Client: What is the target, and where is its site?

Consultant: It is a bacterial riboflavin kinase, the enzyme that phosphorylates vitamin B2. The site spans several strands and neighbouring loops.

Client: Here is the target sequence: MYQFWGKVRKSNQRGKKLGFPTANISLYRDIPEGIYISKTKIAERIYKSLTFIGIAKTFNEKKIQSETNILDFNANIYGKWISVELLKKIRNNQKFASSDELIAQMKKDAQAAREYFSNFPLSDDNRNVTPF

And the starting antibody Fv: VH: EVQLQESGPSLVKPSQTLSLTCSVTGDSITSGLYSWIRKFPGNKLEYMGYIFFEGYTGYHPSLKSRISITRDTSKNQHYLQLSSVTTEDTATYYCANGDADYWGEGTLVTVSA VL: DIVLTQSPATLSVTPGDSVSLSCRASQSVDDELHWYQQKSHESPRLLIKYASERASGIPSRFSGSGSGTDFTLSINSVETEDFGMYFCQQADPQLRTFGGGTKLEIK

Structure prediction before any mutation:
Amino acid sequence: MYQFWGKVRKSNQRGKKLGFPTANISLYRDIPEGIYISKTKIAERIYKSLTFIGIAKTFNEKKIQSETNILDFNANIYGKWISVELLKKIRNNQKFASSDELIAQMKKDAQAAREYFSNFPLSDDNRNVTPF
Amino acid sequence: EVQLQESGPSLVKPSQTLSLTCSVTGDSITSGLYSWIRKFPGNKLEYMGYIFFEGYTGYHPSLKSRISITRDTSKNQHYLQLSSVTTEDTATYYCANGDADYWGEGTLVTVSA
Amino acid sequence: DIVLTQSPATLSVTPGDSVSLSCRASQSVDDELHWYQQKSHESPRLLIKYASERASGIPSRFSGSGSGTDFTLSINSVETEDFGMYFCQQADPQLRTFGGGTKLEIK
Repeated sequence: MYQFWGKVRKSNQRGKKLGFPTANISLYRDIPEGIYISKTKIAERIYKSLTFIGIAKTFNEKKIQSETNILDFNANIYGKWISVELLKKIRNNQKFASSDELIAQMKKDAQAAREYFSNFPLSDDNRNVTPF
Repeated sequence: EVQLQESGPSLVKPSQTLSLTCSVTGDSITSGLYSWIRKFPGNKLEYMGYIFFEGYTGYHPSLKSRISITRDTSKNQHYLQLSSVTTEDTATYYCANGDADYWGEGTLVTVSA
Repeated sequence: DIVLTQSPATLSVTPGDSVSLSCRASQSVDDELHWYQQKSHESPRLLIKYASERASGIPSRFSGSGSGTDFTLSINSVETEDFGMYFCQQADPQLRTFGGGTKLEIK
């Protein structure tokens, strides 16, 4: 069970052009790579989300990064502080030969997340998260 | 425009608890991260700790037994408490937002018998 | 903790000189390194964010470079208002640290 927070950095907008914009946060701790069902808090609102944890190469160095796609969400949050709680790993990272294959997999991931949240509805109350 | 202002006593006796308030206007403390930083005589800065909008805190390891950062969201204020102070805690205390592009004016706190 | 080591501790220059200030991190911080200026009796002022991006309103004579562990703040043609303290800061939102500072003073 992992929780982290950070400021959403302005980055490459490729995900937005493909229909799955992401909120990207640099990580400073090791989290197992994969695709996770997650919940994302912005200010005092909680959202369903999918989070990718993977290695990104920047400045000739490999670094663990997070990229979060907030479901049913259409607002610009670059520069805002967010909190992400990973709920369930649903698969390992994959390479895709085409954008069409990536989009198809992202749709399957979103369906898995929606099914998960139908059985475990979101709560506005964060009092049950890990200690401060 | 975001503004931060520190308030509290300028003189504290050794062994007492230093208590400071950071008042924030122009932004809500429910949407970000806020920090306390101090500057010692001799121009050294120390990041003391932070409070995140969910209430999570993080503290400098050398201070974690003596420091508490809390908030009151209804007043849009953050609070620093530093217990068991000594003369080595004499410093100018600042609050700042998460990017530290907005700082308070700072308040000099002297710890003296 | 990530330790930031700034050098030199003091740099004495004549206005018009160009200078470079060093900041070294004990472990990689990628580009998450910021530079601040603090003049006497003022609060710190953000100069450079993310190693190389000037903050709003900062003159073009200030520039930053580096990544990973080695970072440089450069001031091209120092002006009299530039004298003061310069600090680097590692910007991990959960674990922030400052360097020990470099004092830029008039020769």

Consultant: Every structure and outcome here is computed, not measured. Numbering is sequential along each chain. Antibody residues are marked heavy or light; all others are the target's. Each mutant is compared with the parent, the best design so far.

Client: What about heavy S31D with light E32K? Heavy Ser31 grazes Ala43 and Trp81; light Glu32 salt-bridges Arg9 and hydrogen-bonds to Ser26 and Tyr28.

Consultant: Predicted binding is reduced, and no reliable pose emerges. Lysine may repel Arg9, though either replacement could be responsible.

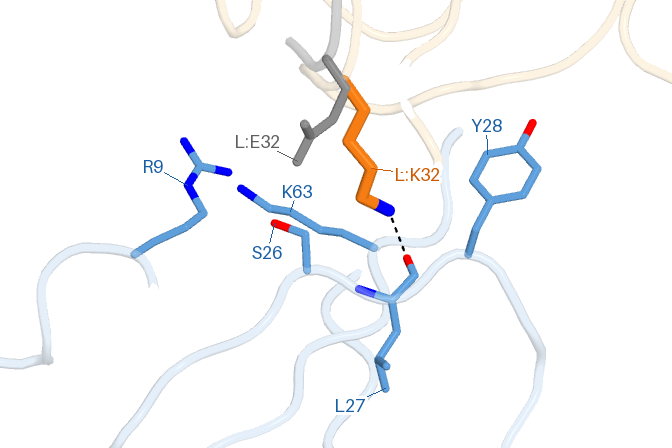
Light E32K near Arg9, Ser26 and Tyr28, with the old side chain gray, the new one orange and the target blue. These views use one predicted model apiece and draw its polar contacts as dashes; the discussion ignores those that don't recur across predictions.

Client: And heavy S31A with light D31S? Besides heavy Ser31's faint contacts, that involves light Asp31's salt bridge to Arg9.

Consultant: The pair is predicted to be deleterious. Its placement is uncertain, but serine cannot supply the charge that pairs with Arg9.

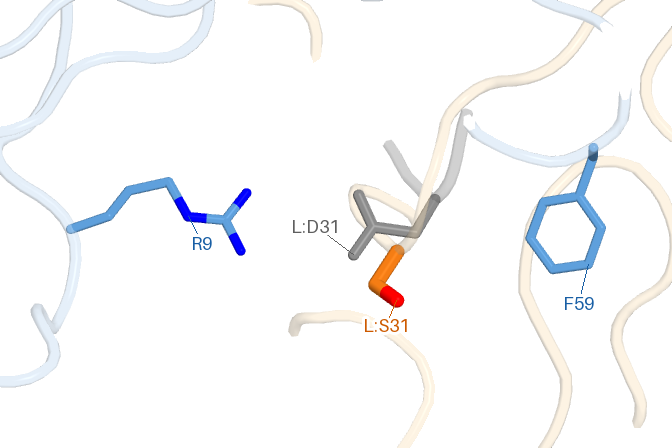
Light D31S beside Arg9 and Phe59.

Client: Heavy F53W with heavy E54D? Heavy Phe53 lies against Lys41, Ala43, Trp81 and Ile82; heavy Glu54 salt-bridges Lys41 and hydrogen-bonds to Gln3 and Ser83.

Consultant: Predicted binding is greatly reduced, without a dependable pose. Tryptophan may be too bulky, or aspartate too short to reach those partners.

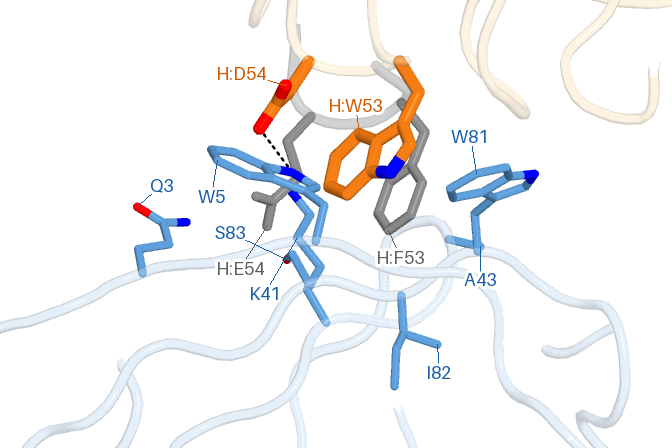
Heavy F53W and E54D among Gln3, Lys41, Trp81 and Ser83.

Client: How about heavy T57V, heavy D99I and light S28Y? Heavy Thr57 has no lasting contact, heavy Asp99 salt-bridges Lys7, and light Ser28 brushes Glu61.

Consultant: Together they are predicted to be deleterious. The geometry is unresolved; losing the charge opposite Lys7 is one plausible cause.

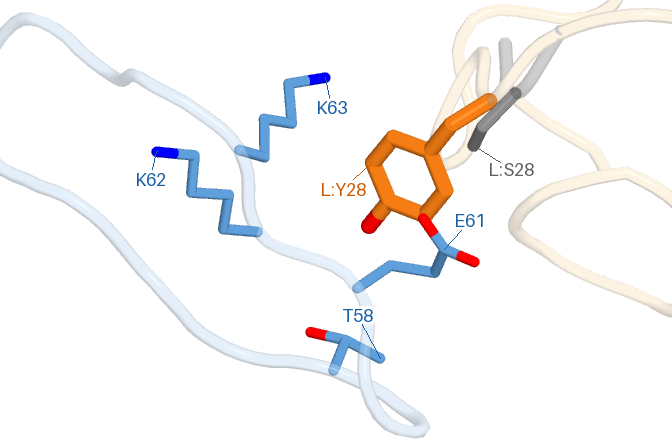
Light S28Y near Thr58, Glu61 and Lys63.

Client: Heavy L33Q with heavy Y50M? The original residues rest on Trp81 and Trp5, respectively.

Consultant: Predicted binding is reduced, with no trustworthy arrangement. A polar amide and a flexible thioether may cover these tryptophans less well.

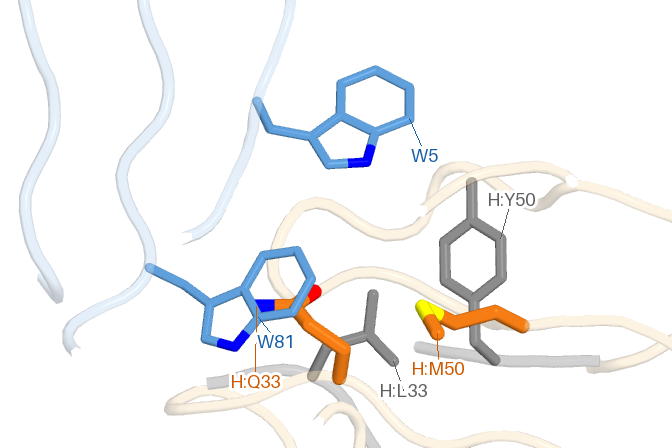
Heavy L33Q and Y50M with Trp5 and Trp81.

Client: Heavy F52I alone? That phenylalanine touches Trp5, Trp81 and Ser83.

Consultant: It is predicted to be deleterious. No clear pose results, but isoleucine branches near the backbone and may fit poorly between the tryptophans.

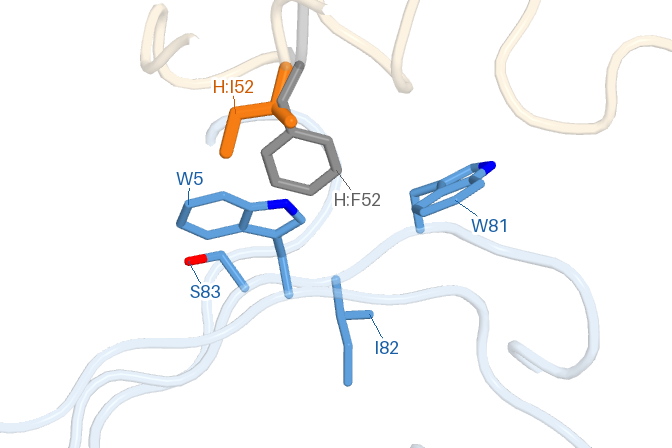
Heavy F52I beside Trp5, Trp81 and Ser83.

Client: Heavy D99R with light D30F? Heavy Asp99 pairs with Lys7, while light Asp30 hydrogen-bonds to Thr58 and contacts Lys63.

Consultant: Predicted binding is reduced and the docking is uncertain. Both replacements remove an acid beside a lysine, and arginine could add repulsion.

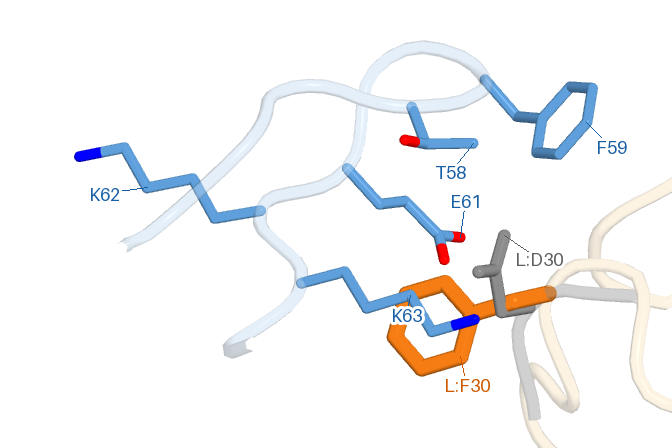
Light D30F near Thr58 and Lys63.

Client: What of heavy Y50F, heavy G55L and light Y50R? Heavy Tyr50 meets Trp5, heavy Gly55 has no consistent partner, and light Tyr50 leans on Arg9.

Consultant: This mutant is predicted to be strongly deleterious, with no settled pose. Arginine might repel Arg9, or leucine strain the glycine's loop; their effects cannot be separated.

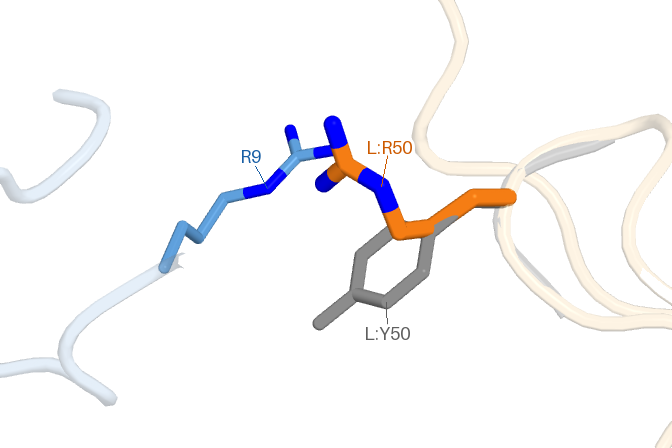
Light Y50R near Arg9, overlaid on the parent's pose.

Client: Heavy Y56F with light Y50E? Heavy Tyr56 contacts Gln3 and Trp5 and hydrogen-bonds to Gln3; light Tyr50 sits against Arg9.

Consultant: Predicted binding is improved, so this becomes the parent. Heavy Phe56 keeps the packing without the hydrogen bond, and light Glu50 finds no stable partner. Elsewhere, heavy Tyr50 gains a hydrogen bond to Trp5, and light Asp30 a salt bridge to Arg9. Extra negative charge may suit Arg9's surroundings, but this mutant cannot apportion the credit.

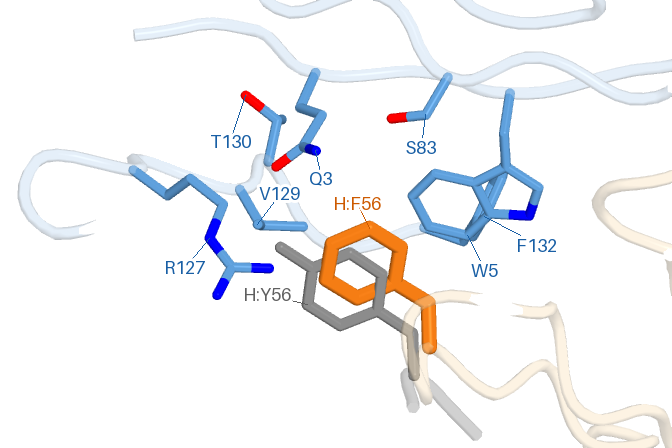
Heavy Y56F with Gln3, Trp5 and Ser83.

Client: Light P93M? In this parent, the proline rests against Gly6.

Consultant: It is predicted to be beneficial and is carried forward. Methionine only grazes Tyr28, while light Glu32 loses its hydrogen bond to that residue and light Asp92 its packing there. The contacts do not explain the gain; removing proline may relax the loop.

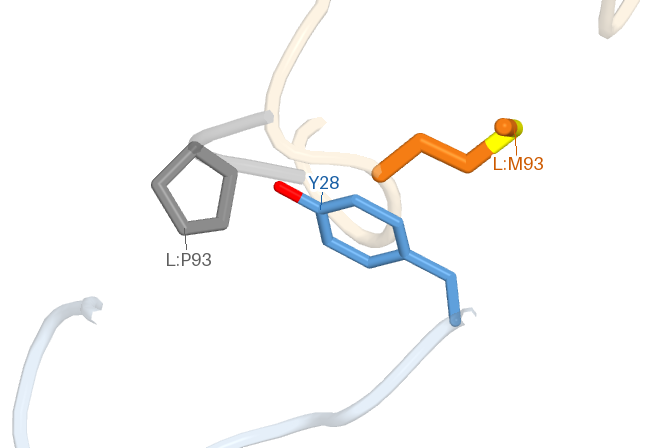
Light P93M near Tyr28, with the earlier binder overlaid on the new pose.

Client: Heavy L33A, where the leucine lies on Trp81?

Consultant: Predicted binding is reduced, so the parent stays. Alanine still reaches Trp81, but heavy Thr30 loses contact with Glu44. The smaller side chain may fill this space less well in this parent.

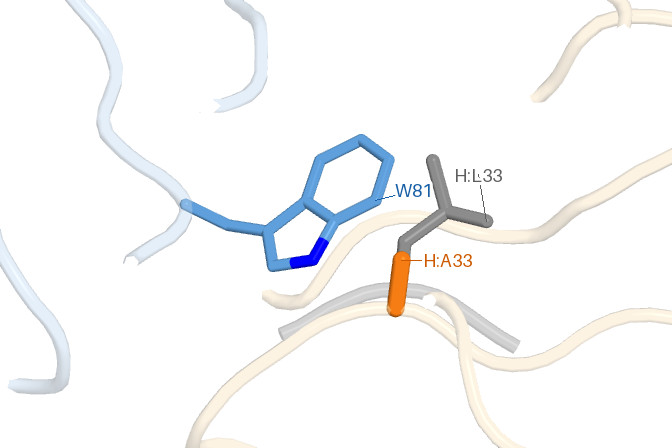
Heavy L33A beside Trp81.

Client: And heavy F56Y, restoring tyrosine where phenylalanine touches Gln3 and Trp5?

Consultant: The reversal is predicted to be deleterious, although the packing persists and the hydrogen bond to Gln3 returns. That isolates a preference for phenylalanine. Perhaps the bond does not repay the cost of stripping water from the hydroxyl.

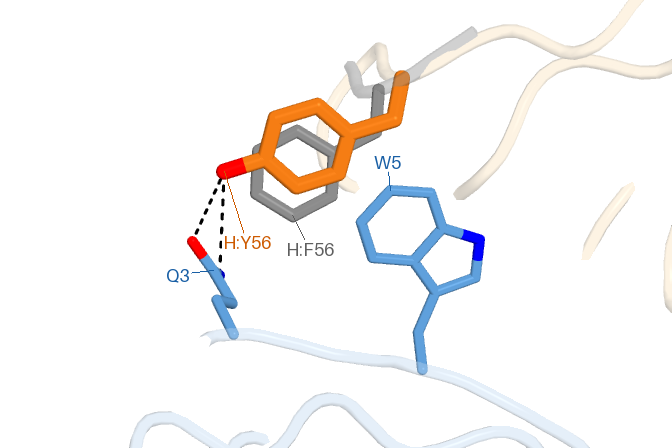
Heavy F56Y beside Gln3 and Trp5.

Client: Heavy L33A, heavy F52M and light Q94M together? Heavy Leu33 touches Trp81, and heavy Phe52 touches Trp5, Trp81, Ile82 and Ser83. Light Gln94 contacts Trp5 and Tyr28 and hydrogen-bonds to Trp5's backbone.

Consultant: Predicted binding is improved, and all three enter the parent. Heavy Ala33 stays against Trp81, each methionine contacts both tryptophans, and light Asp92 regains its packing with Tyr28. Flexible methionines may mould around the rings. Since heavy L33A alone is unfavorable, it either depends on these partners or is outweighed by them.

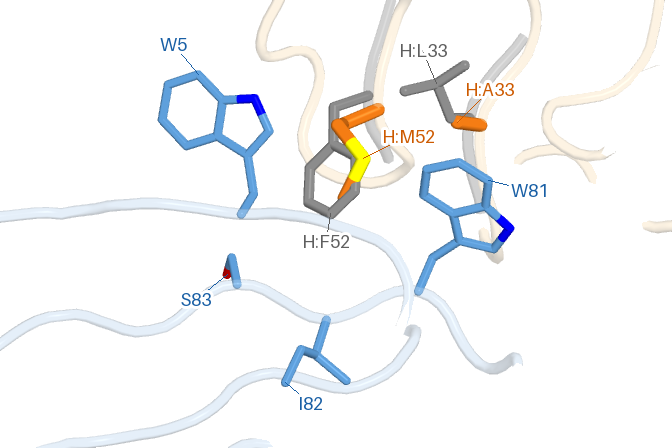
Heavy F52M and L33A with Trp5 and Trp81.

Client: Heavy M52I with heavy F56V? Heavy Met52 spans both tryptophans, and heavy Phe56 covers Gln3 and Trp5.

Consultant: Predicted binding is sharply reduced. Both new residues touch only Trp5. Heavy Glu54 gains a hydrogen bond to Gln3, but heavy Ser31 leaves Ala43. These shorter, branched side chains probably lack reach, consistent with heavy F52I.

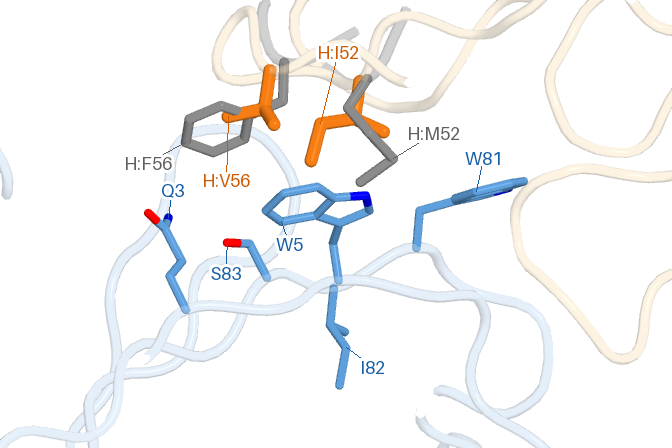
Heavy M52I and F56V near Gln3, Trp5 and Trp81.

Client: Heavy F53D, light S28T and light R96Q? Heavy Phe53 contacts Lys41, Ala43, Trp81 and Ile82; light Ser28 skims Tyr28 and Phe59, and light Arg96 skims Trp81.

Consultant: The combination is predicted to be highly deleterious, and its pose is undetermined. Putting a charge on the ring's largely nonpolar patch is a likely, though unisolated, cause.

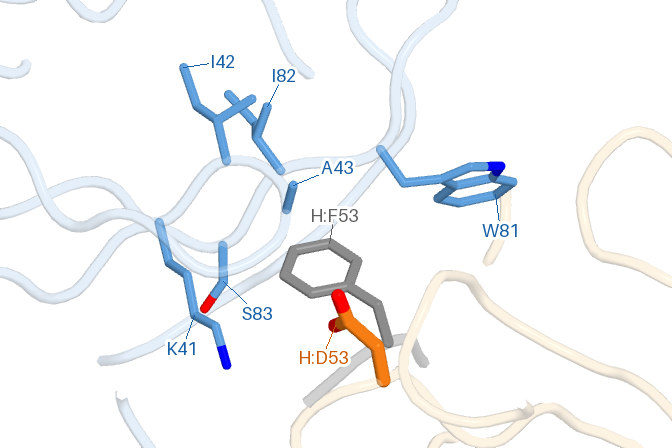
Heavy F53D among Lys41, Ala43, Trp81 and Ile82.

Client: Heavy A33L with heavy F53P? The alanine touches Trp81, and the phenylalanine occupies that same patch.

Consultant: Predicted binding is greatly reduced, and the antibody shifts. Heavy Leu33 contacts Trp81, but heavy Pro53 meets Trp5 instead of the patch. Heavy Met52 and Glu54 now reach Tyr28, while heavy Thr30 and Ser31 lose Glu44 and Ala43, and heavy Tyr50 loses its hydrogen bond to Trp5. Removing the ring may unseat the loop, though the leucine could contribute.

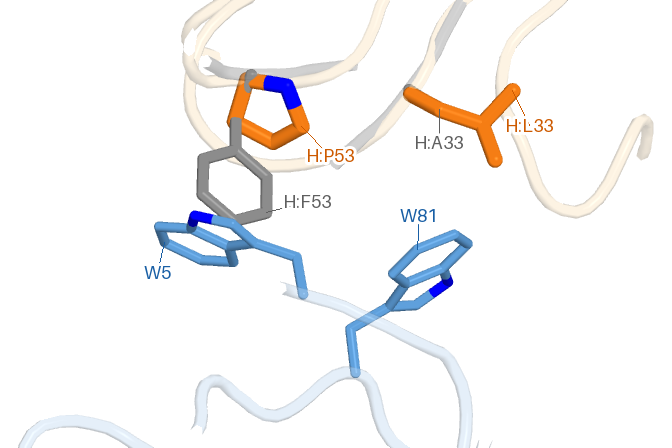
Heavy F53P and A33L near Trp5 and Trp81, with the earlier binder overlaid on the new pose.

Client: Which design is best overall?

Consultant: The one carrying heavy L33A, F52M and Y56F with light Y50E, P93M and Q94M. Its predicted binding is greatly improved over the start, with moderate confidence in the interface.

Its sequence is: VH: EVQLQESGPSLVKPSQTLSLTCSVTGDSITSGAYSWIRKFPGNKLEYMGYIMFEGFTGYHPSLKSRISITRDTSKNQHYLQLSSVTTEDTATYYCANGDADYWGEGTLVTVSA VL: DIVLTQSPATLSVTPGDSVSLSCRASQSVDDELHWYQQKSHESPRLLIKEASERASGIPSRFSGSGSGTDFTLSINSVETEDFGMYFCQQADMMLRTFGGGTKLEIK

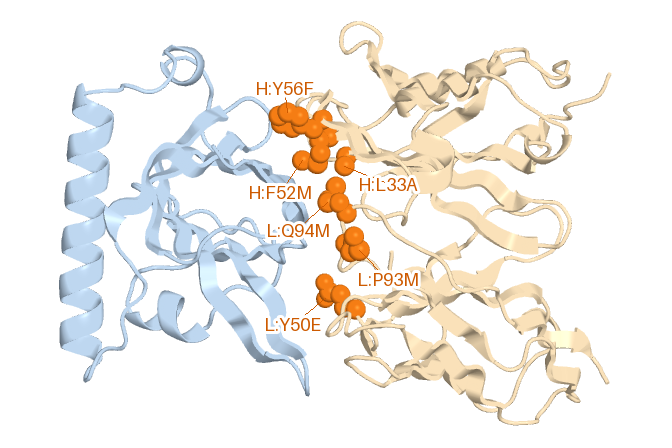
The whole final complex, target pale blue and binder pale orange, with side chains that differ from the start as orange spheres.

Client: So what does this target want from a binder?

Consultant: The predictions favor largely nonpolar cover for Trp5 and Trp81: heavy Met52 and light Met94, accompanied by heavy Ala33 and Tyr50. They favor phenylalanine at heavy 53, against Lys41, Ala43, Trp81 and Ile82, and at heavy 56, against Gln3 and Trp5. Light Met93, preferred to proline, lies on Tyr28.

Acids meet the surrounding positive charges: heavy Glu54 at Lys41, heavy Asp99 at Lys7, light Glu32 and Asp92 at Arg9, and light Asp30 and Asp92 at Lys63. Light Glu50 now hydrogen-bonds to Tyr78.

The predictions disfavor isoleucine at heavy 52, tyrosine at heavy 56 and shrinking heavy Leu33 alone. On weaker evidence from combined replacements, they also argue against replacing heavy Phe53, removing acids beside the target's basic residues, or placing positive charges there.